The target is a glutaredoxin family protein from Bacillaceae.

Target sequence: MNIVVYSHSNCIYCNHQKQWMEENNIEFQEKDIKNDQESYMEFLKIKAPGTPFTIIKTKKTEHQIIGFNKEQLTKLLLQPNRMEQ

Starting antibody Fv, with heavy (HC) and light (LC) chains each numbered sequentially: VH: DVQLQESGPSLVKPSQTLSLTCSVTGDPSSVKKLSWIRKFPGNRLEYMGYVLFNGDTYYNPSLKSRISITRDTSKNQYYLDLNSVTTEDTATYYCANGPFDYWGQGTLVTVSA VL: DIVLTQSPATLSVTPGNSVSLSCRASQSVVNWLHWYQQKSHESPRLLIKFASTRLSGIPSRFSGSGSGTDFTLSINSVETEDFGMYFCQQRINNNPTFGGGTKLEIK

This is the structural model for those sequences.
């Protein structure tokens, strides 16, 4: 499973999502669009609508989550699942 | 419980590559992100970078041209390589897990001719 | 880089007295400010995460407060095992930074 979060420090919902993820022992690759030019260019290239923007890739699926959608993140990352989503 | 332990040479010559290992015991599957931090003489701490379990990395921009952080999941080991060292790289090197609630004991590396 | 300025650099205290350690950030880190203790020849020990959340096993005499740019670690009724270095750390983004430390020593 590969988890990427596009974020920046002035984004209130980004800060809330990242803290929620740490508190739930969910590690992820952070792409800081404010302080890292490569991450900013990626963010533009994928035409992400805003931050936080989360991409969750498994062997079979890819999910793109717009904003801090706690319900969807809980379903995808915290619920027991014998098959990857 | 997770236990982290750094190992490697204590003396490295200028221009060489500093190579360290962080070994994970106890519950190694719970370590999903491994960071390297160093403490210079005079108590200044510097974050060096991380590697995730899936191999993704982040490096401090100040080190980006010289640093490599890798892992071997079959050995529960994480590695730091720092190229082209100078005496200014003399420091105690630590590994720590993602939330920084587990740290290794630290290993002093001296860079000297 | 986000600069963390700790003050004072050294704080001398008689056991039983209370102290406050300051950490000031060069820009807002919201609540992404964490406190560590480091004794001689030991690794850093995480005390407080997210400005005010004490880790399990940390004595209740330690408390953290603040948000944004100004943060305080308070130690009520300092004990002899509390002497050592204290560092603040921010990690609001991928590039954590640390303060220069406050040395807590016996008066």
């Amino acid at each position: 499973m590969n988890i990427v979060v596009y974020s920046h420090s002035n984004c209130i919902y980004c800060n809330h999502q990242k803290q929620w993820m740490e508190e739930n022992n969910i590690e992820f690759q952070e792409k800081d669009i404010k302080n890292d030019q490569e991450s900013y260019m990626e963010f533009l290239k994928i035409k992400a609508p805003g931050t936080p923007f989360t991409i969750i890739k498994t062997k079979k699926t890819e999910h793109q989550i717009i904003g801090f959608n706690k319900e969807q993140l809980t379903k995808l990352l915290l619920q027991p699942n014998r098959m990857e989503q | 419980d997770v236990q982290l332990q750094e190992s490697g040479p204590s003396l490295v010559k200028p221009s060489q590559t500093l190579s360290l290992t962080c070994s994970v015991t106890g519950d190694p599957s719970s370590v999903k992100k491994l960071s390297w931090i160093r403490k210079f003489p005079g108590n200044r701490l510097e974050y060096m970078g991380y590697v995730l379990f899936n191999g993704d990395t982040y490096y401090n921009p100040s080190l980006k041209s010289r640093i490599s952080i890798t892992r071997d999941t079959s050995k529960n080991q994480y590695y730091l390589d720092l190229n082209s060292v100078t005496t200014e790289d003399t420091a105690t090197y630590y590994c720590a897990n993602g939330p920084f609630d587990y740290w290794g004991q630290g290993t002093l590396v001296t860079v000297s001719a | 880089d986000i600069v963390l300025t700790q003050s004072p650099a050294t704080l001398s205290v008689t056991p039983g007295n209370s102290v406050s350690l300051s950490c000031r950030a060069s820009q807002s880190v919201v609540n992404w400010l964490h406190w560590y203790q480091q004794k001689s020849h030991e690794s850093p020990r995480l005390l407080i995460k997210f400005a005010s959340t004490r880790l399990s096993g940390i004595p209740s005499r330690f408390s953290g407060s603040g948000s944004g740019t100004d943060f305080t670690l308070s130690i009520n009724s300092v004990e002899t095992e509390d002497f050592g270095m204290y560092f603040c750390q921010q990690r609001i983004n991928n590039n954590p930074t640390f303060g220069g430390g406050t040395k807590l020593e016996i008066k």

All structures and effects described here come from computation, and none has been measured experimentally.

The first mutant, LC Phe50→Ile/Arg91→Phe, is predicted to diminish binding sharply. In the starting design, which is our baseline, LC Phe50 rests against the target's helical Gln19 and Glu22, and LC Arg91 forms a salt bridge with Glu22. The mutant cannot be placed reliably on the target, perhaps because it gives up both a flat ring and a complementary charge at this helix.

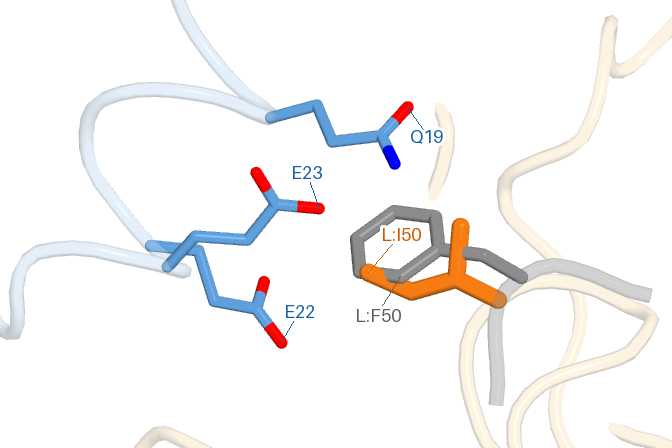
LC Phe50→Ile overlaid on the baseline pose near Gln19, Glu22 and Glu23, with the old side chain gray, the new one orange and target residues blue. The close-ups each come from a single predicted structure, whose polar contacts are dashed; only those that persist from model to model count as bonds in the text.

With HC Lys33→Tyr and LC Asn31→Gln/Phe50→Leu, predicted affinity falls steeply. HC Lys33 lies against target Glu27 in the baseline, and LC Asn31 hydrogen-bonds to target Gln19. Removing a positive charge, lengthening the amide or losing the ring at LC 50 could each hurt, but with no dependable model of the complex we cannot say which does.

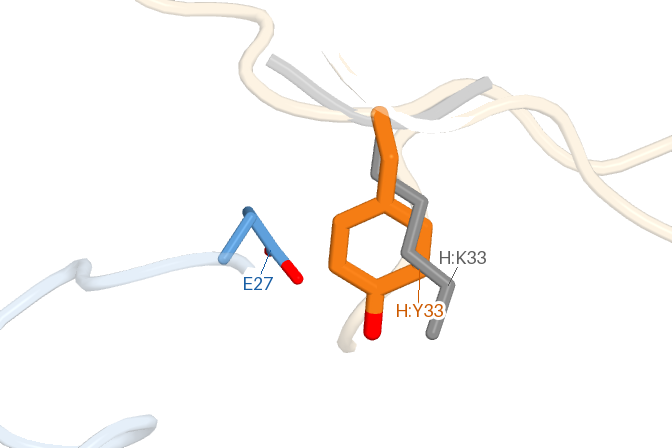
HC Lys33→Tyr overlaid on the baseline pose beside target Glu27.

HC Tyr50→Gly/Leu52→Thr/Pro99→Thr makes the modelled interaction much weaker, leaving the binding mode unresolved. In CDR-H2, HC Tyr50 had hydrogen-bonded to target Gln29 while HC Leu52 covered Phe28 and Gln29; HC Pro99 only grazed the target. Shrinking both CDR-H2 side chains plausibly removes support for the target's strand.

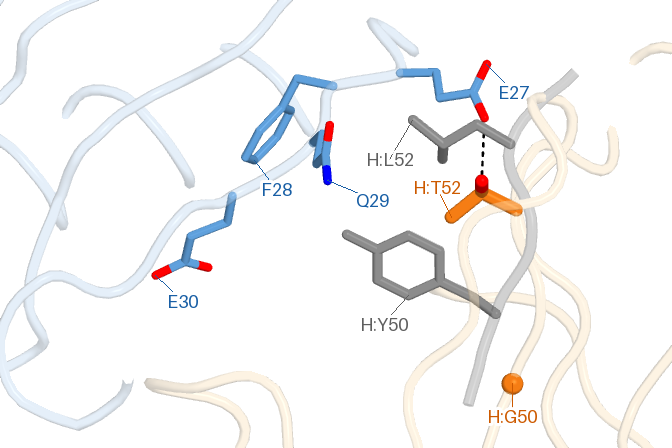
HC Leu52→Thr/Tyr50→Gly with target Glu27, Phe28, Gln29 and Glu30.

For HC Pro28→Thr/Asn54→Trp/Pro99→Arg, predicted affinity rises. HC Asn54 only brushed the target's N-terminus, whereas tryptophan spreads its broad ring over Asn2, Ile3 and Phe28. In CDR-H3, HC Arg99 reaches target Glu22 and hydrogen-bonds to Asn25, bringing positive charge to an acidic patch. HC Lys33 also gains a salt bridge to Glu27, while HC 28 makes no lasting contact before or after. The swaps at HC 54 and 99 are the likely contributors, though neither is tested alone. This mutant becomes the baseline.

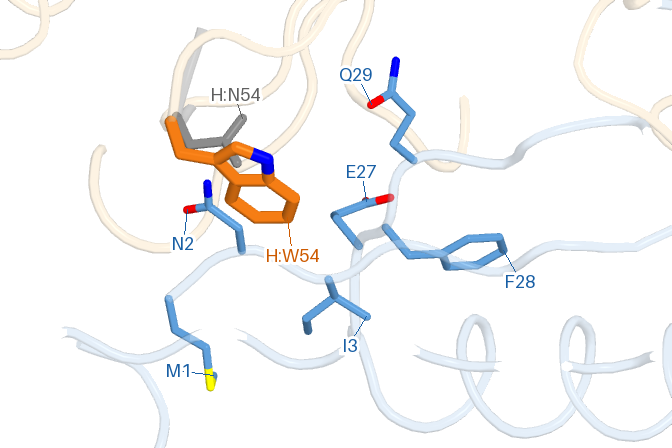
HC Asn54→Trp among target Met1, Asn2, Ile3, Glu27, Phe28 and Gln29.

The combination of HC Tyr50→Ala/Asp56→Gln and LC Arg91→Pro is predicted to diminish binding greatly. HC Tyr50 makes only glancing contact in this baseline, and HC Asp56 leans on target Gln29. Proline at LC 91 cannot keep the Glu22 salt bridge and may distort CDR-L3, but that is conjecture, as no convincing complex emerges.

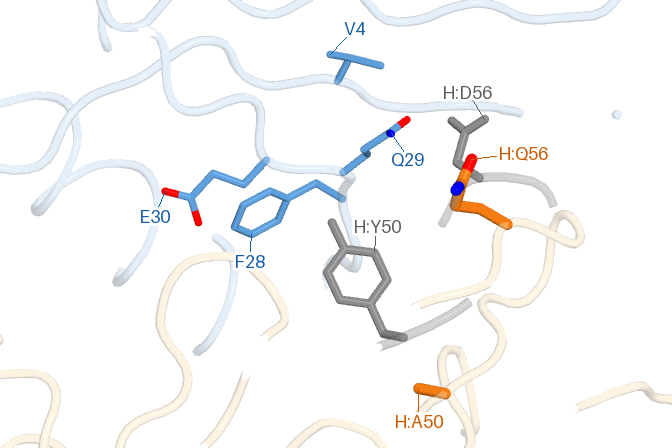
HC Asp56→Gln/Tyr50→Ala near target Val4, Phe28, Gln29 and Glu30.

Under HC Leu52→Ala and LC Phe50→Tyr/Arg91→Tyr, the modelled interaction gets far weaker and the antibody's placement becomes uncertain. Alanine is probably too short to cover target Phe28 and Gln29, and tyrosine at LC 91 offers Glu22 no charge. The added hydroxyl at LC 50 looks mild, but its effect cannot be separated from the others.

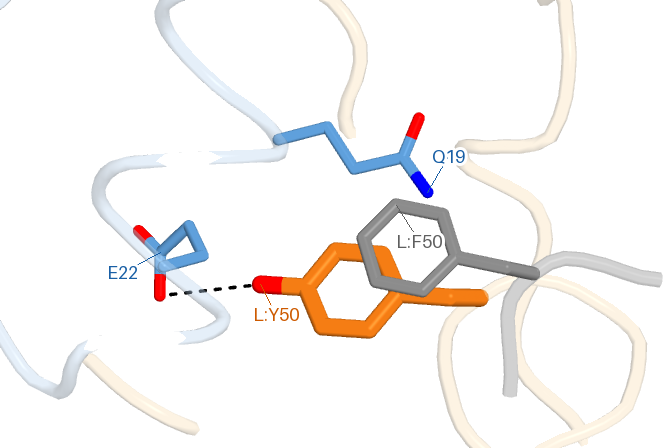
LC Phe50→Tyr beside target Gln19 and Glu22.

Predicted affinity falls with HC Trp54→Asn/Asp56→Gly. The restored asparagine hydrogen-bonds to target Asn2 but gives up the ring's coverage of Ile3 and Phe28. HC Gly56 scarcely reaches Gln29, and HC Arg99 loses its hydrogen bond to Asn25. A small polar contact seems a poor substitute for the tryptophan's surface, although the glycine complicates the comparison.

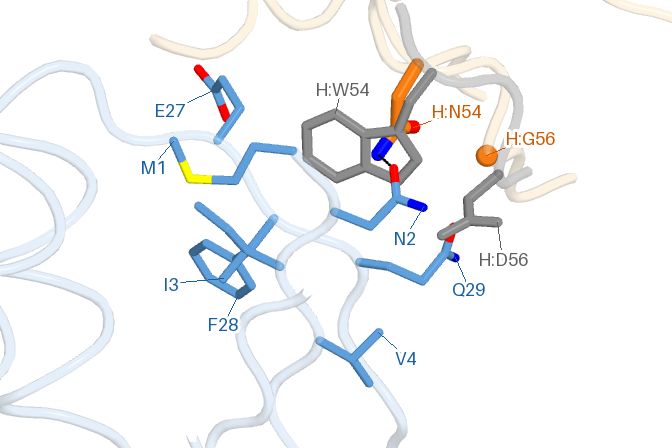
HC Trp54→Asn/Asp56→Gly with target residues Met1 to Val4 and Glu27 to Gln29.

Next, HC Arg99→Lys with LC Arg91→Gly/Asn93→Gln is predicted to diminish binding. HC Lys99 still hydrogen-bonds to target Asn25 and adds a bond to the Glu22 backbone, and LC 93 stays peripheral. The clearest loss is at LC 91, where glycine leaves the interface and the Glu22 salt bridge disappears. The complex can evidently be modelled without that bridge, though probably at a cost.

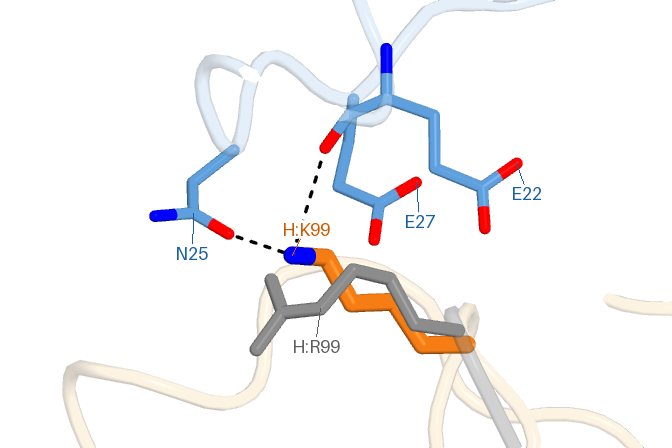
HC Arg99→Lys near target Glu22, Asn25 and Glu27.

HC Lys33→Arg with LC Trp32→Lys/Phe50→Tyr sends predicted affinity far down, and no trustworthy arrangement is found. HC Lys33 had paired with target Glu27 and the Phe28 backbone, a geometry arginine may not reproduce. LC Trp32 had lain across target Lys18 and Gln19, so lysine there would trade a broad ring for a like charge near Lys18. LC Phe50 is again changed alongside other suspects.

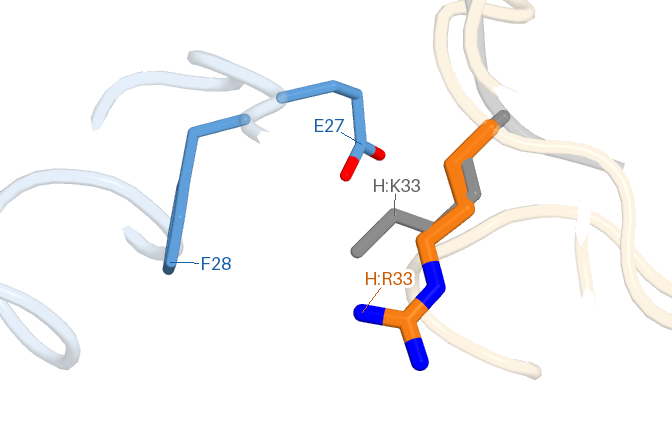
HC Lys33→Arg overlaid on the baseline pose beside target Glu27 and Phe28.

With HC Phe53→Arg/Asp56→Gly and LC Asn93→Thr, the modelled interaction gets stronger. The swapped residues themselves explain little: HC 53 loses a faint contact with target Met1, HC 56 withdraws from Gln29, and LC 93 remains marginal. HC Trp54, however, shifts from Ile3 and Phe28 onto Val4 and Gln29. Glycine may let the loop resettle, and a more positive antibody may suit this acidic surface. Since HC Gly56 also appeared in the earlier Trp54→Asn mutant, the missing tryptophan now looks the likelier cause of that decline. All three swaps pass into the baseline.

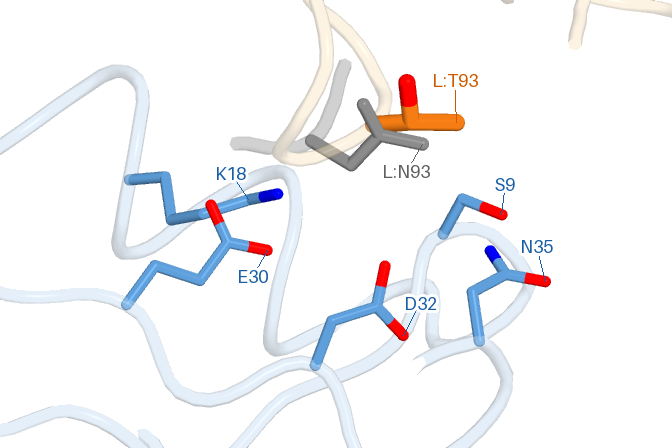
LC Asn93→Thr with target Ser9, Lys18, Glu30, Asp32 and Asn35.

HC Thr57→Trp/Phe100→Leu is predicted to boost binding. HC 57 keeps its hydrogen bond to target Gln29, which uses the antibody's backbone and so can survive a change of side chain. HC 100 has no persistent target contact either way. The new feature is a salt bridge from neighbouring HC Arg99 to Glu27, suggesting an indirect adjustment of CDR-H3. Both swaps are carried forward.

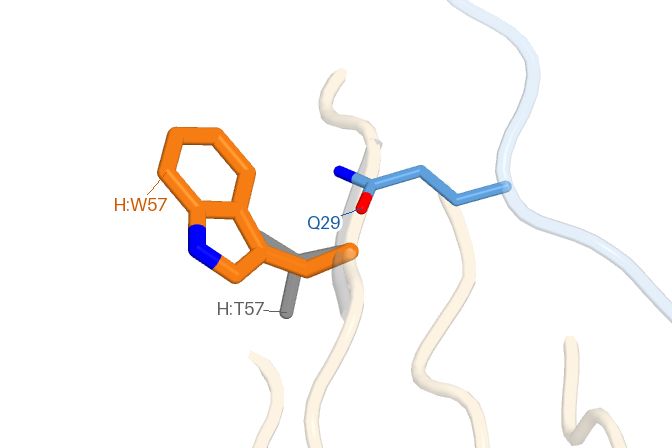
HC Thr57→Trp beside target Gln29.

Introducing HC Leu52→Trp and LC Phe50→Leu leaves the modelled interaction much weaker, without a well-defined complex. HC Leu52 sits against target Glu27, Phe28 and Gln29 in the baseline, where tryptophan may be too bulky. Smaller residues there also accompanied steep declines, hinting at a snug fit, but losing the LC Phe50 ring could equally be responsible here.

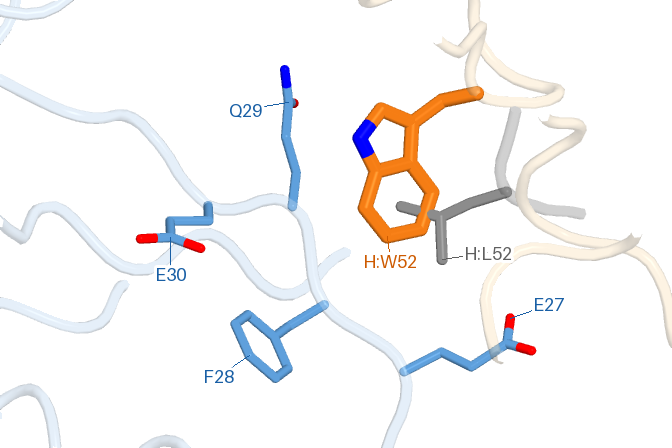
HC Leu52→Trp near target Glu27, Phe28, Gln29 and Glu30.

Predicted affinity drops markedly for HC Arg99→Ser with LC Asn31→Ser/Ile92→Asn. HC Ser99 is too short and neutral to retain the arginine's bonds to target Asn25 and Glu27, and LC Ser31 no longer reaches Gln19. LC Ile92 had nestled against Ser9 and Asn15, with its backbone bonded to Lys18, whereas asparagine only skims them. The losses probably add up.

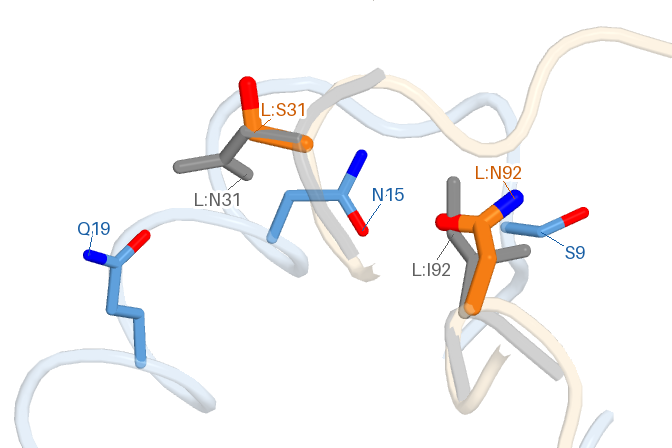
LC Ile92→Asn/Asn31→Ser with target Ser9, Asn15 and Gln19.

The mutant HC Gly56→Ile/Gly98→Asp plus LC Thr93→His is predicted to diminish binding severely. All three baseline residues make only slight contact, and the mutant has no reliable placement, so contacts do not explain the result. The glycines may provide room or backbone freedom, and aspartate at HC 98 would put negative charge near target Glu27.

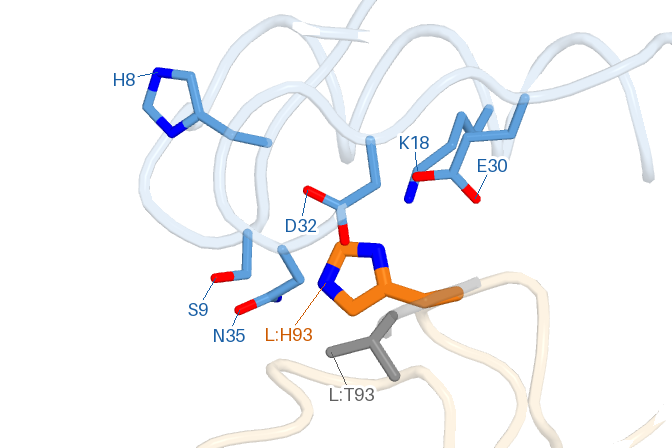
LC Thr93→His near target His8, Ser9, Lys18, Glu30, Asp32 and Asn35.

On making HC Trp54→Gln and LC Ile92→His, the modelled interaction gets considerably weaker. HC Gln54 lies against target Met1 instead of Asn2, Val4 and Gln29, and HC Leu52 loses contact with Glu27. LC His92 stays on Ser9 and hydrogen-bonds to its backbone, but lets go of Asn15 and Lys18. Polar replacements at both sites again seem unable to match the larger or more hydrophobic originals.

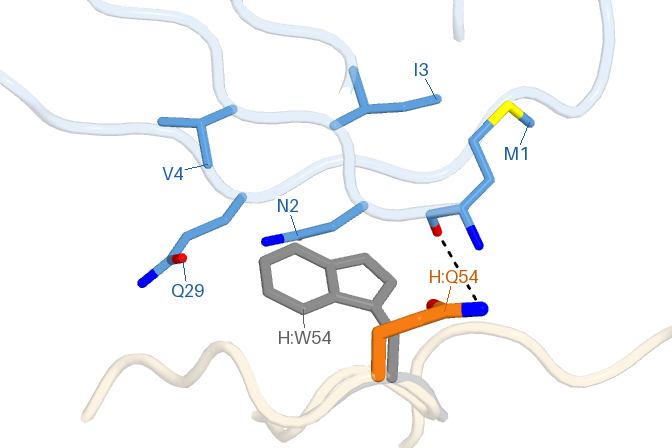
HC Trp54→Gln with target Met1, Asn2, Ile3, Val4 and Gln29.

The best design overall therefore carries HC Pro28→Thr/Phe53→Arg/Asn54→Trp/Asp56→Gly/Thr57→Trp/Pro99→Arg/Phe100→Leu and LC Asn93→Thr. Its predicted affinity is far above that of the start, and its interface is modelled with confidence.

Final sequences: VH: DVQLQESGPSLVKPSQTLSLTCSVTGDTSSVKKLSWIRKFPGNRLEYMGYVLRWGGWYYNPSLKSRISITRDTSKNQYYLDLNSVTTEDTATYYCANGRLDYWGQGTLVTVSA VL: DIVLTQSPATLSVTPGNSVSLSCRASQSVVNWLHWYQQKSHESPRLLIKFASTRLSGIPSRFSGSGSGTDFTLSINSVETEDFGMYFCQQRITNNPTFGGGTKLEIK

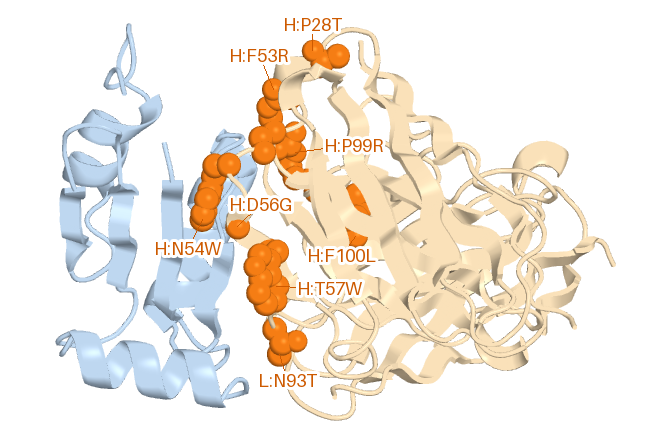
The whole final complex, with the target pale blue, the antibody pale orange and side chains that differ from the start as orange spheres.

For this target, the predictions favor positive side chains facing its acidic residues: LC Arg91 at Glu22, HC Lys33 at Glu27, and HC Arg99 spanning Glu22, Asn25 and Glu27. Along the target's helix they favor the rings of LC Trp32 and Phe50, a short amide at LC 31 for Gln19, and hydrophobic LC Ile92 against Ser9 and Asn15. On the strand side they favor a large aromatic at HC 54 over Asn2, Val4 and Gln29, and a medium-sized aliphatic at HC 52. Hydrogen bonds involving backbone atoms complete that edge, from HC Trp57 to Gln29 and from HC Tyr50 and LC Asn94 to Glu30.

The predictions argue against removing those charges, putting polar residues at HC 54 or LC 92, resizing HC Leu52, stripping back HC Tyr50, or adding negative charge near target Glu27. Every mutant that replaces LC Phe50 fares much worse, even with tyrosine. Because the swaps always come in groups, these preferences remain inferences about the individual positions.